Engineer: An isoleucine juts from a helix at the heart of the site on our target, the HTH-type transcriptional repressor YtrA.

The target sequence is MELPIRLSKSSREPIYHQIENQLKALIAGGQLPEGTPLPSIRALSKDLETSAITIRRAYQDLEYQGFIQTTQGKGTFVAQVEDSMKQQVKVSEVYQTIENAVETALSYDYTIEQIKEIFTEVIDSHRKGGS

The starting minibinder is QWSRKTLKKIFERIADDYFDDDDDDDDDDGNGDGNSAFSQFLFSVAAGMDNDDDAAYDALNAFLS

Backbone model:
Amino acid sequence: MELPIRLSKSSREPIYHQIENQLKALIAGGQLPEGTPLPSIRALSKDLETSAITIRRAYQDLEYQGFIQTTQGKGTFVAQVEDSMKQQVKVSEVYQTIENAVETALSYDYTIEQIKEIFTEVIDSHRKGGS
Amino acid sequence: QWSRKTLKKIFERIADDYFDDDDDDDDDDGNGDGNSAFSQFLFSVAAGMDNDDDAAYDALNAFLS
């Protein structure tokens, strides 16, 4: 199985955390349903060109948090994840997307007030059809 | 003394020996090794090496001395 994971060595986020967050997003979004088999630590290490230690840490953290589980003799699989946890992941993804947009605007020397005006206009364009 | 490339190879061998990647007994692999002080050291060094952090290489050099 090939996972759609993209790693950045220039990011401030550690590689193991990038793997965790991208797997969480795939699980919460339904792209990796409950019971889906994950690659072995060695296979994913080879695919992502990342040390097996880094993959092992990501898998351990995900299992501790309840997103995956290891079945003896059968490998690692996507766990049954509560809807509240999936929702928390989705909220975090939205916040991250918005934070990135704000950082981009600040890098172009937009002021906070200008950014607020942009968001207001974007939101209003989506409400135009309803109100 | 060691180049970063050589340090990385040494580290990967130490970590492979500690975690025993051929272990078919998953219930032992999930219990003690992932939470030990040494496993946390290995995780910390690996995370730092992924980002070319000088402190991770310094810590590994100190461990090897």

Analyst: That is target I53, which the binder's first two helices and their acidic connecting loop gather around. All structures and binding outcomes here are computed predictions, not measurements.

Engineer: What's the verdict on the binder changes E12A/F19W/D25E/D27Q?

Analyst: In the loop, F19 rests on target I53 and R56, D25 grazes target Q72, and D27 is free. First-helix E12 skims target S51. Unfavourable, with weaker predicted binding, so the start remains the incumbent. No reliable pose emerges, leaving the cause unclear.

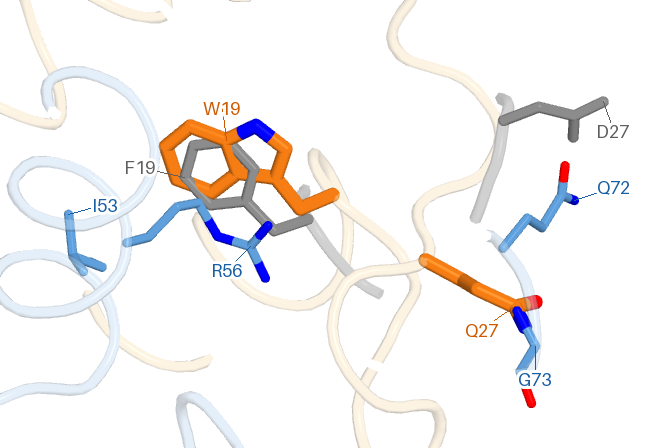
F19W/D27Q near target I53, R56 and Q72, with old side chains gray, new ones orange and target residues blue. The close-ups each come from a single predicted structure, whose polar contacts are dashed; only those that persist from model to model count as bonds in the text.

Engineer: Is A15I/D27Y/F43L harmful or helpful?

Analyst: First-helix A15 touches target I53, and second-helix F43 spans target I53, R56, R57 and Q60. D27 has no partner. Very harmful, the prediction suggests, with no dependable pose. Isoleucine may crowd position 15, or leucine may cover too little of the ring's patch.

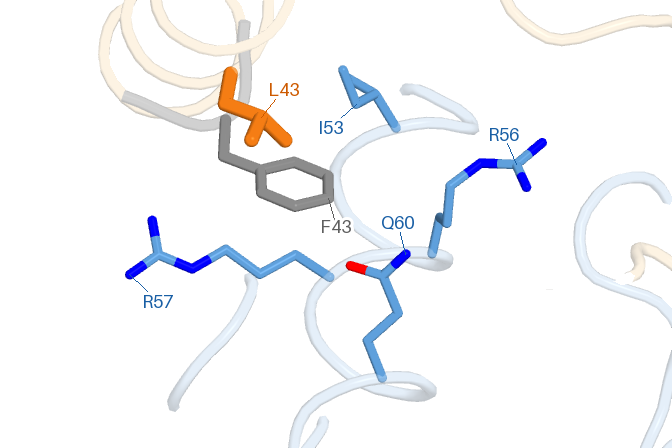
F43L beside target I53, R56, R57 and Q60.

Engineer: Would F19E/D21W/D27N/A47E bind any differently from the incumbent?

Analyst: Besides F19 and D27, this replaces loop D21, salt-bridged to target R56, and second-helix A47, against target Y16. Yes, far more weakly, as modelled. The pose is unresolved, but losing both nonpolar packing and a charge pair could explain it.

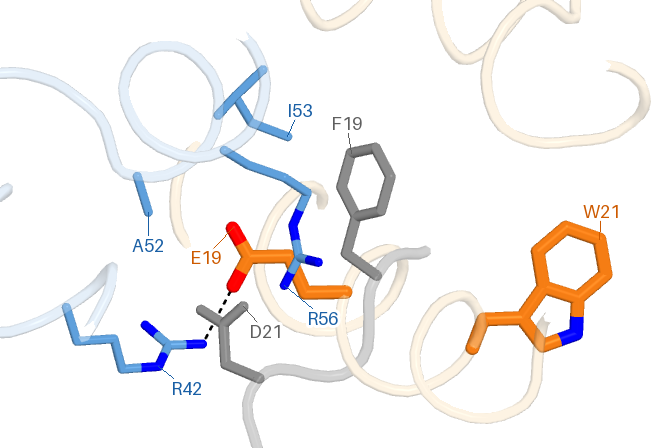
F19E/D21W near target R42, I53 and R56.

Engineer: Does F19I/L42M/S44F/A47V leave affinity intact?

Analyst: F19 and A47 sit as before, while second-helix L42 and S44 brush target I53 and R57 respectively. No, predicted affinity drops. Without a trustworthy pose, the culprit is unknown.

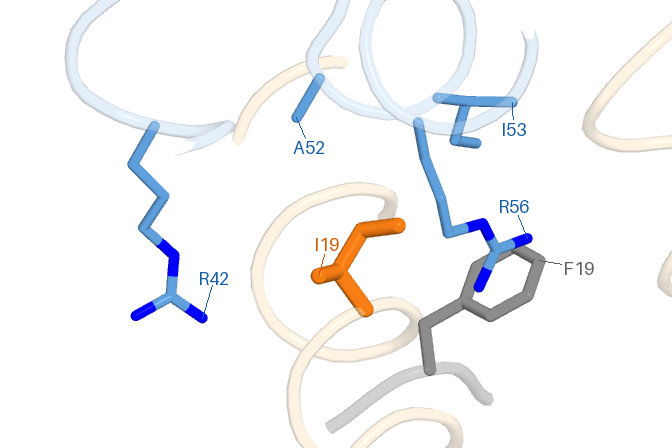
F19I near target I53 and R56.

Engineer: What's the verdict on S44D alone?

Analyst: The serine only just reaches target R57. Favourable: predicted binding improves, making this the incumbent. D44 forms a salt bridge with R57, which also gains a hydrogen bond to the binder's F43 backbone. The negative charge probably holds the arginine in place.

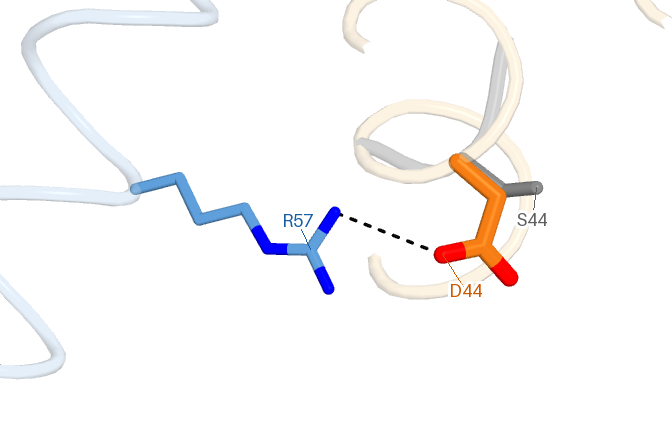
S44D beside target R57.

Engineer: Is D23I/D28M/F43M/A47F harmful or helpful?

Analyst: Loop D23 grazes target R42, D28 is free, F43 covers the target's I53 helix, and A47 meets target Y16. Very harmful, by prediction, with no settled pose. Flexible methionine may replace a flat ring poorly, and phenylalanine may overfill position 47.

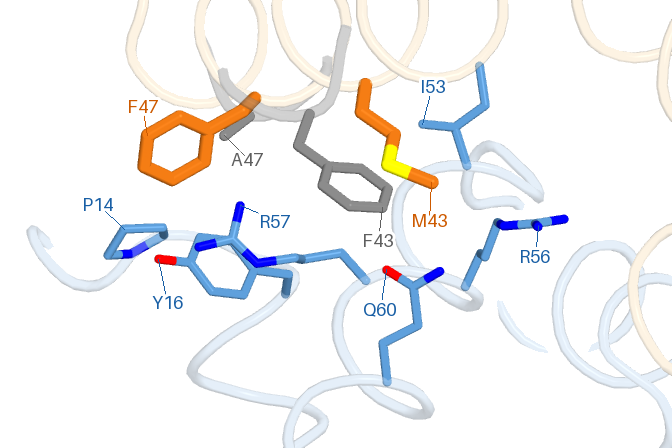
F43M/A47F near target Y16, I53, R57 and Q60.

Engineer: Would F19E/D22E/D23E/F43I bind any differently?

Analyst: Both phenylalanines contact target I53 and R56, while loop D22 and D23 skim target R42. Yes, much weaker binding is expected. Placement is uncertain, though removing both rings plausibly strips away central packing.

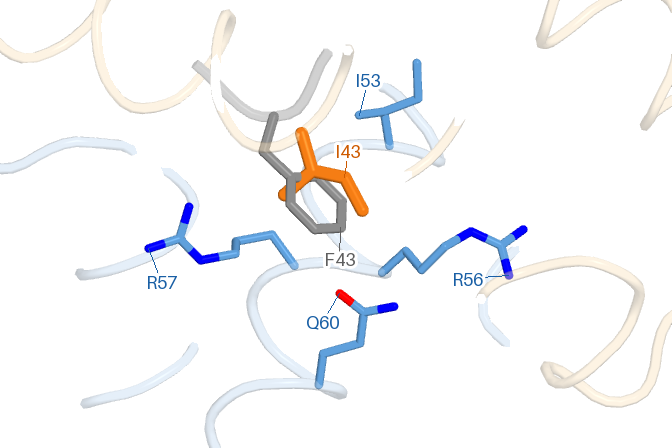
F43I beside target I53, R56, R57 and Q60.

Engineer: Does D26N leave affinity intact?

Analyst: This loop aspartate has no lasting partner. Yes, predicted affinity is about the same, and the incumbent stays. N26 nestles against target S40 and I41, hydrogen bonding to the I41 backbone and target T76. Those bonds may merely repay the cost of displacing water.

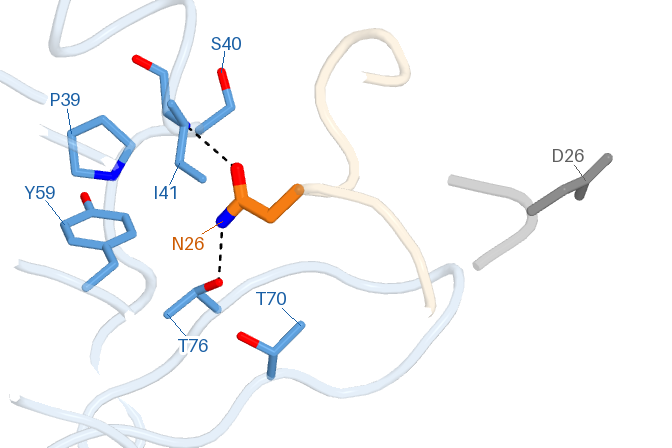
D26N near target S40, I41 and T76, with the old binder laid onto the new pose.

Engineer: What's the verdict on D26N/D29A/F43Y/N51Q?

Analyst: Loop D26 and D29 are free, F43 occupies its central patch, and second-helix N51 brushes target K9, S11, P14 and I15. Favourable: modelled binding improves, and all four carry forward. Y43 keeps the ring's contacts and adds a hydrogen bond to target Q60, while Q51 bonds to the target's S11 backbone. N26 only grazes target T70, and A29 stays free. Either new bond could help, but neither is isolated.

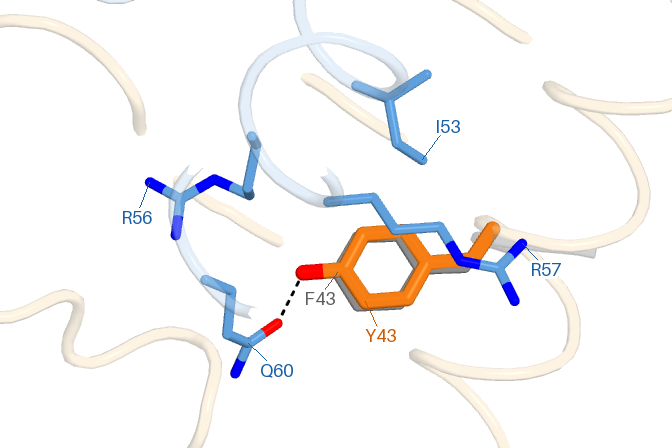
F43Y beside target I53, R56, R57 and Q60.

Engineer: Is F19E/L42M/Y43E/D50L harmful or helpful?

Analyst: F19 leans on target R56, L42 skims target I53, and Y43 holds the centre. Second-helix D50 touches target I15 and hydrogen bonds to target T54. Very harmful, computationally, with no reliable pose. Leucine's side chain cannot make that bond, and glutamates probably cannot replace aromatic packing.

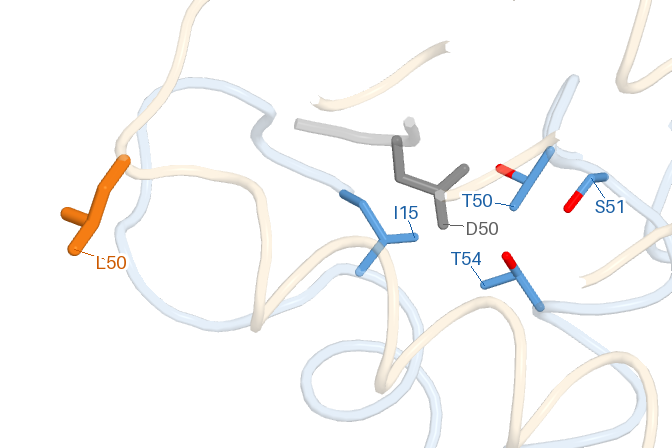
D50L near target I15 and T54, with the variant laid onto the earlier pose.

Engineer: Would D22A/Y43W/D52V/N61Q bind any differently?

Analyst: D22 grazes target R42 and Y43 bonds to target Q60, while loop D52 and third-helix N61 lack partners. Yes, far more weakly, by prediction, and the pose is unresolved. Tryptophan may be too bulky for tyrosine's place.

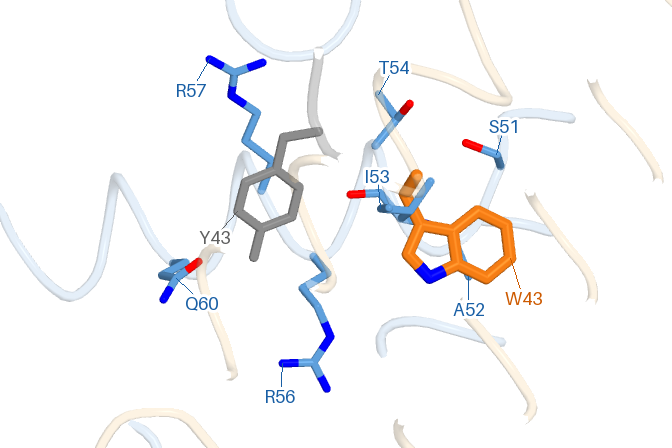
Y43W near target I53, R56, R57 and Q60, with the variant laid onto the earlier pose.

Engineer: Does F19L leave affinity intact?

Analyst: The ring lies against target R56. No, predicted affinity drops sharply. Leucine still touches R56, but binder D50 loses its packing against target T54. Hydrophobicity alone seems insufficient here, perhaps because a flat ring better suits arginine's flat, charged tip.

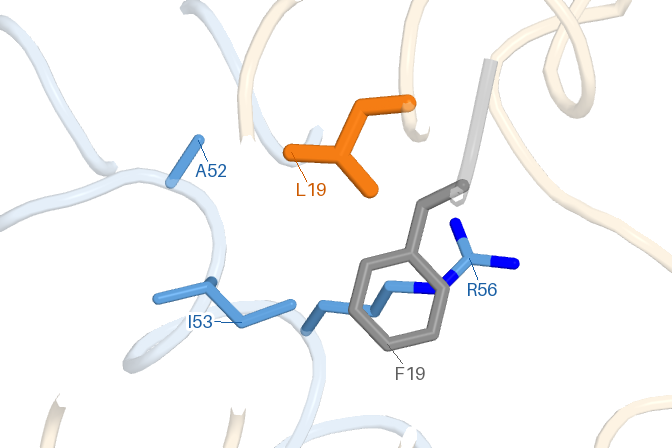
F19L beside target A52, I53 and R56.

Engineer: What's the verdict on D27F/G30A/A37P?

Analyst: Loop D27 and G30 and second-helix A37 make no lasting contact. Favourable: predicted binding improves, giving a new incumbent. The pose shifts, and F27 settles among target I41, R56, Y59, Q60 and T70. The backbones of binder D28 and G34 hydrogen bond to target R56 and Q60 respectively, and Y43 trades packing on R56 for a hydrogen bond. Burying the new ring probably helps, though A30 and P37, still without contacts, might stiffen the chain.

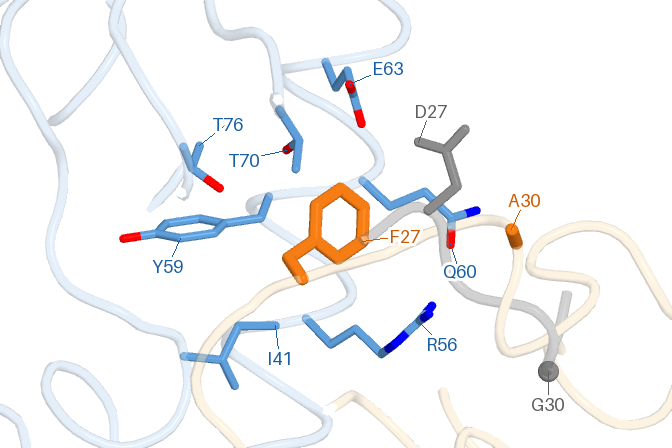
D27F/G30A near target I41, R56, Y59 and Q60, with the old binder laid onto the new pose.

Engineer: Is F19D/D24E/N26E harmful or helpful?

Analyst: In the loop, F19 now touches target I53 and R56, D24 salt-bridges target R42, and N26 skims target G73 and G75. Very harmful, as modelled. D19 pairs with R56, but binder D21 and D28 lose their bonds to it. E24 loses the R42 bridge, while E26 bonds to the G73 backbone. The new charge pair seems to displace a better arrangement.

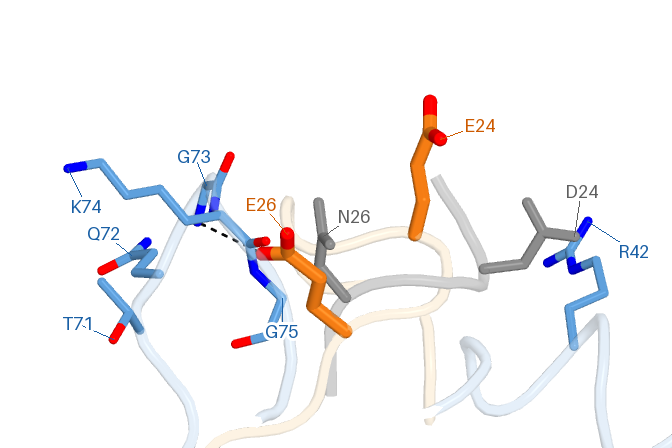
N26E/D24E near target R42, G73 and G75.

Engineer: Would F11L/D22A/G32A/S39T bind any differently?

Analyst: First-helix F11 now only brushes target I53. Loop D22 and G32 and second-helix S39 are free. Yes, more strongly, by prediction, so this becomes the incumbent. L11 fits against I53, the A22 backbone hydrogen bonds to target R42, A32 grazes target R56 and Q60, and T39 stays free. Snugger packing or a better-seated loop could be responsible.

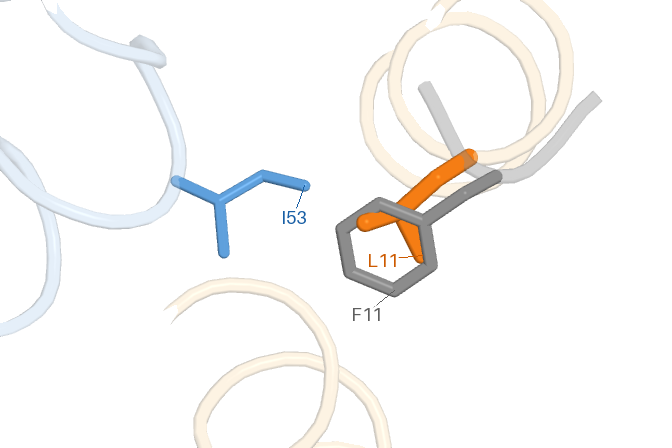
F11L beside target I53.

Engineer: Does D21M/F27A/D28S/A47L leave affinity intact?

Analyst: D21 pairs with target R56, F27 covers the patch around target I41 and Y59, D28 skims target R56, T70 and Q72, and A47 meets target Y16. No, predicted affinity drops. M21 loses the salt bridge, A27 touches target Q72 instead, and Y43 loses its backbone bond to target R57. S28 bonds to R56, N26 bonds to target I41 and T76, and L47 spreads over target P14, I15 and Y16, apparently without compensating.

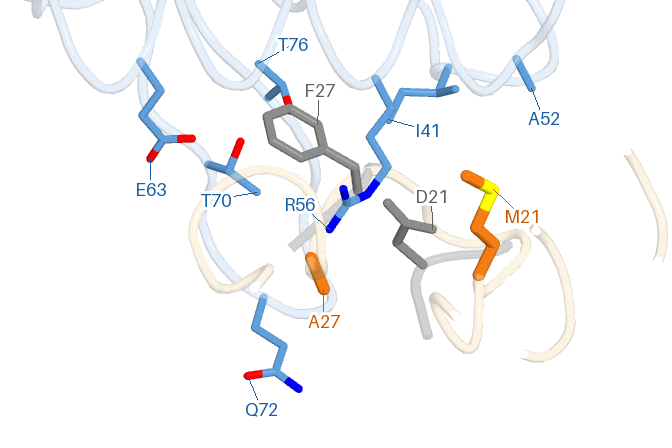
F27A/D21M near target I41, R56 and Q72.

Engineer: What's the verdict on M49L/N61Q/S65Q?

Analyst: These sit in the second helix, third helix and tail, without target partners. Neutral: predicted binding is essentially unchanged, and the incumbent stays. The replacements are equally unengaged, which probably explains it, although the F27 backbone gains a hydrogen bond to target T70.

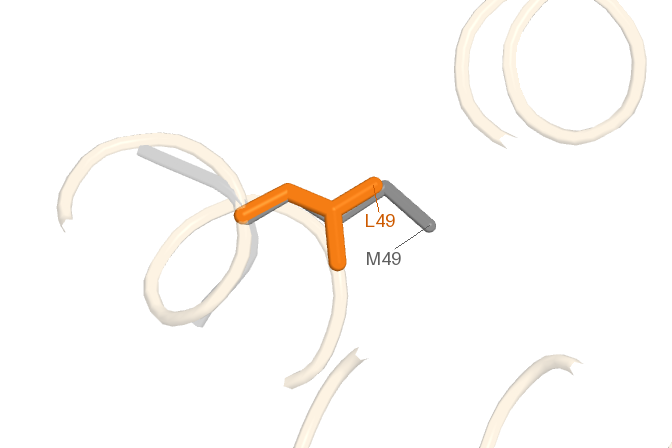
M49L, with no target residue close enough to draw.

Engineer: Is L11F/A29S/Y43W/A46G harmful or helpful?

Analyst: L11, Y43 and second-helix A46 press on target I53, Y43 also bonds to target R56 and Q60, and A29 touches target E63. Very harmful, the prediction suggests. F11 keeps I53 contact and S29 bonds to E63, but W43 lacks tyrosine's side-chain hydrogen bonds, G46 scarcely reaches I53, and D44 loses its bridge to target R57. Those losses likely dominate, and glycine may also loosen the helix.

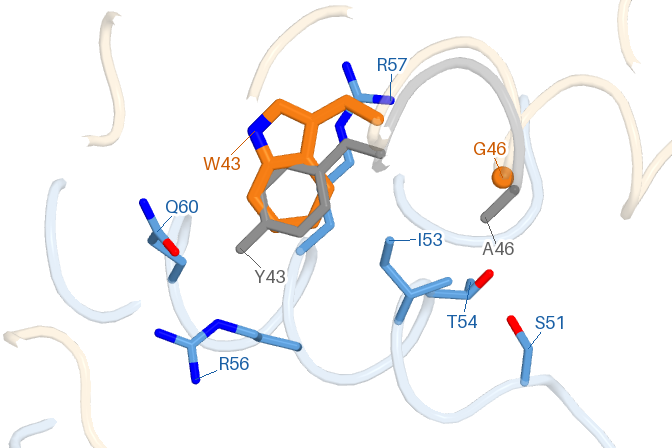
Y43W/A46G near target I53, R56, R57 and Q60.

Engineer: Would L11Y/D25E/D28S/Y43N bind any differently?

Analyst: L11 and Y43 sit as before, D25 grazes target G75, and D28 skims target R56, T70 and Q72. Yes, far more weakly, as computed, with no dependable pose. Asparagine is probably too small to replace the ring, though the other changes may contribute.

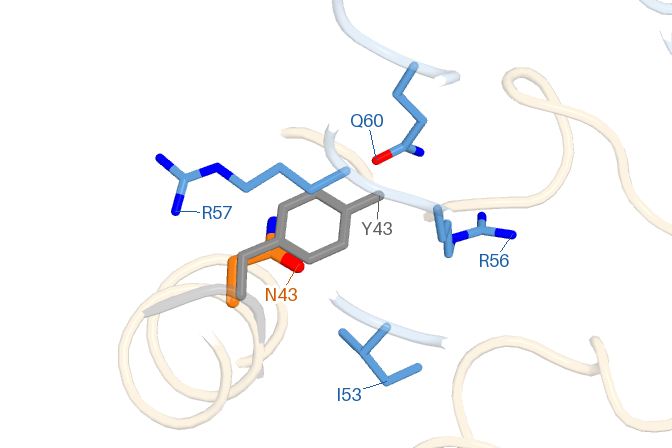
Y43N beside target I53, R56, R57 and Q60.

Engineer: Which design comes out best?

Analyst: The incumbent carrying F11L/D22A/D26N/D27F/D29A/G30A/G32A/A37P/S39T/F43Y/S44D/N51Q. It is predicted to bind far better than the start, with a confidently modelled interface.

Its sequence is QWSRKTLKKILERIADDYFDDADDDNFDAANADGNSPFTQFLYDVAAGMDQDDDAAYDALNAFLS

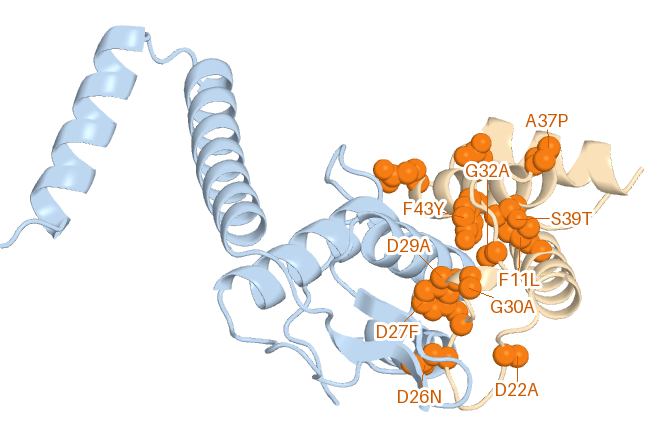
The whole final complex, with the target pale blue, the binder pale orange and side chains that differ from the start as orange spheres.

Engineer: So what does this target want from a binder?

Analyst: The predictions favour aromatic rings around the target's I53 helix: phenylalanine at binder position 19 against target R56, phenylalanine at 27 against target I41 and Y59, and tyrosine at 43, which both packs and hydrogen bonds. Binder L11, A15 and A46 enclose I53 with compact nonpolar side chains, and small A47 meets target Y16. Aspartates suit positions with a specific partner: binder D21 with target R56, D44 with target R57, and D50 with target T54.

Single-change rounds support D44 and F19 most directly, while the rest is inferred from contacts and grouped changes. On that evidence, the predictions favour avoiding replacements for F19, D21 or F27, larger residues at 47, and anything tried at 43 other than phenylalanine or tyrosine.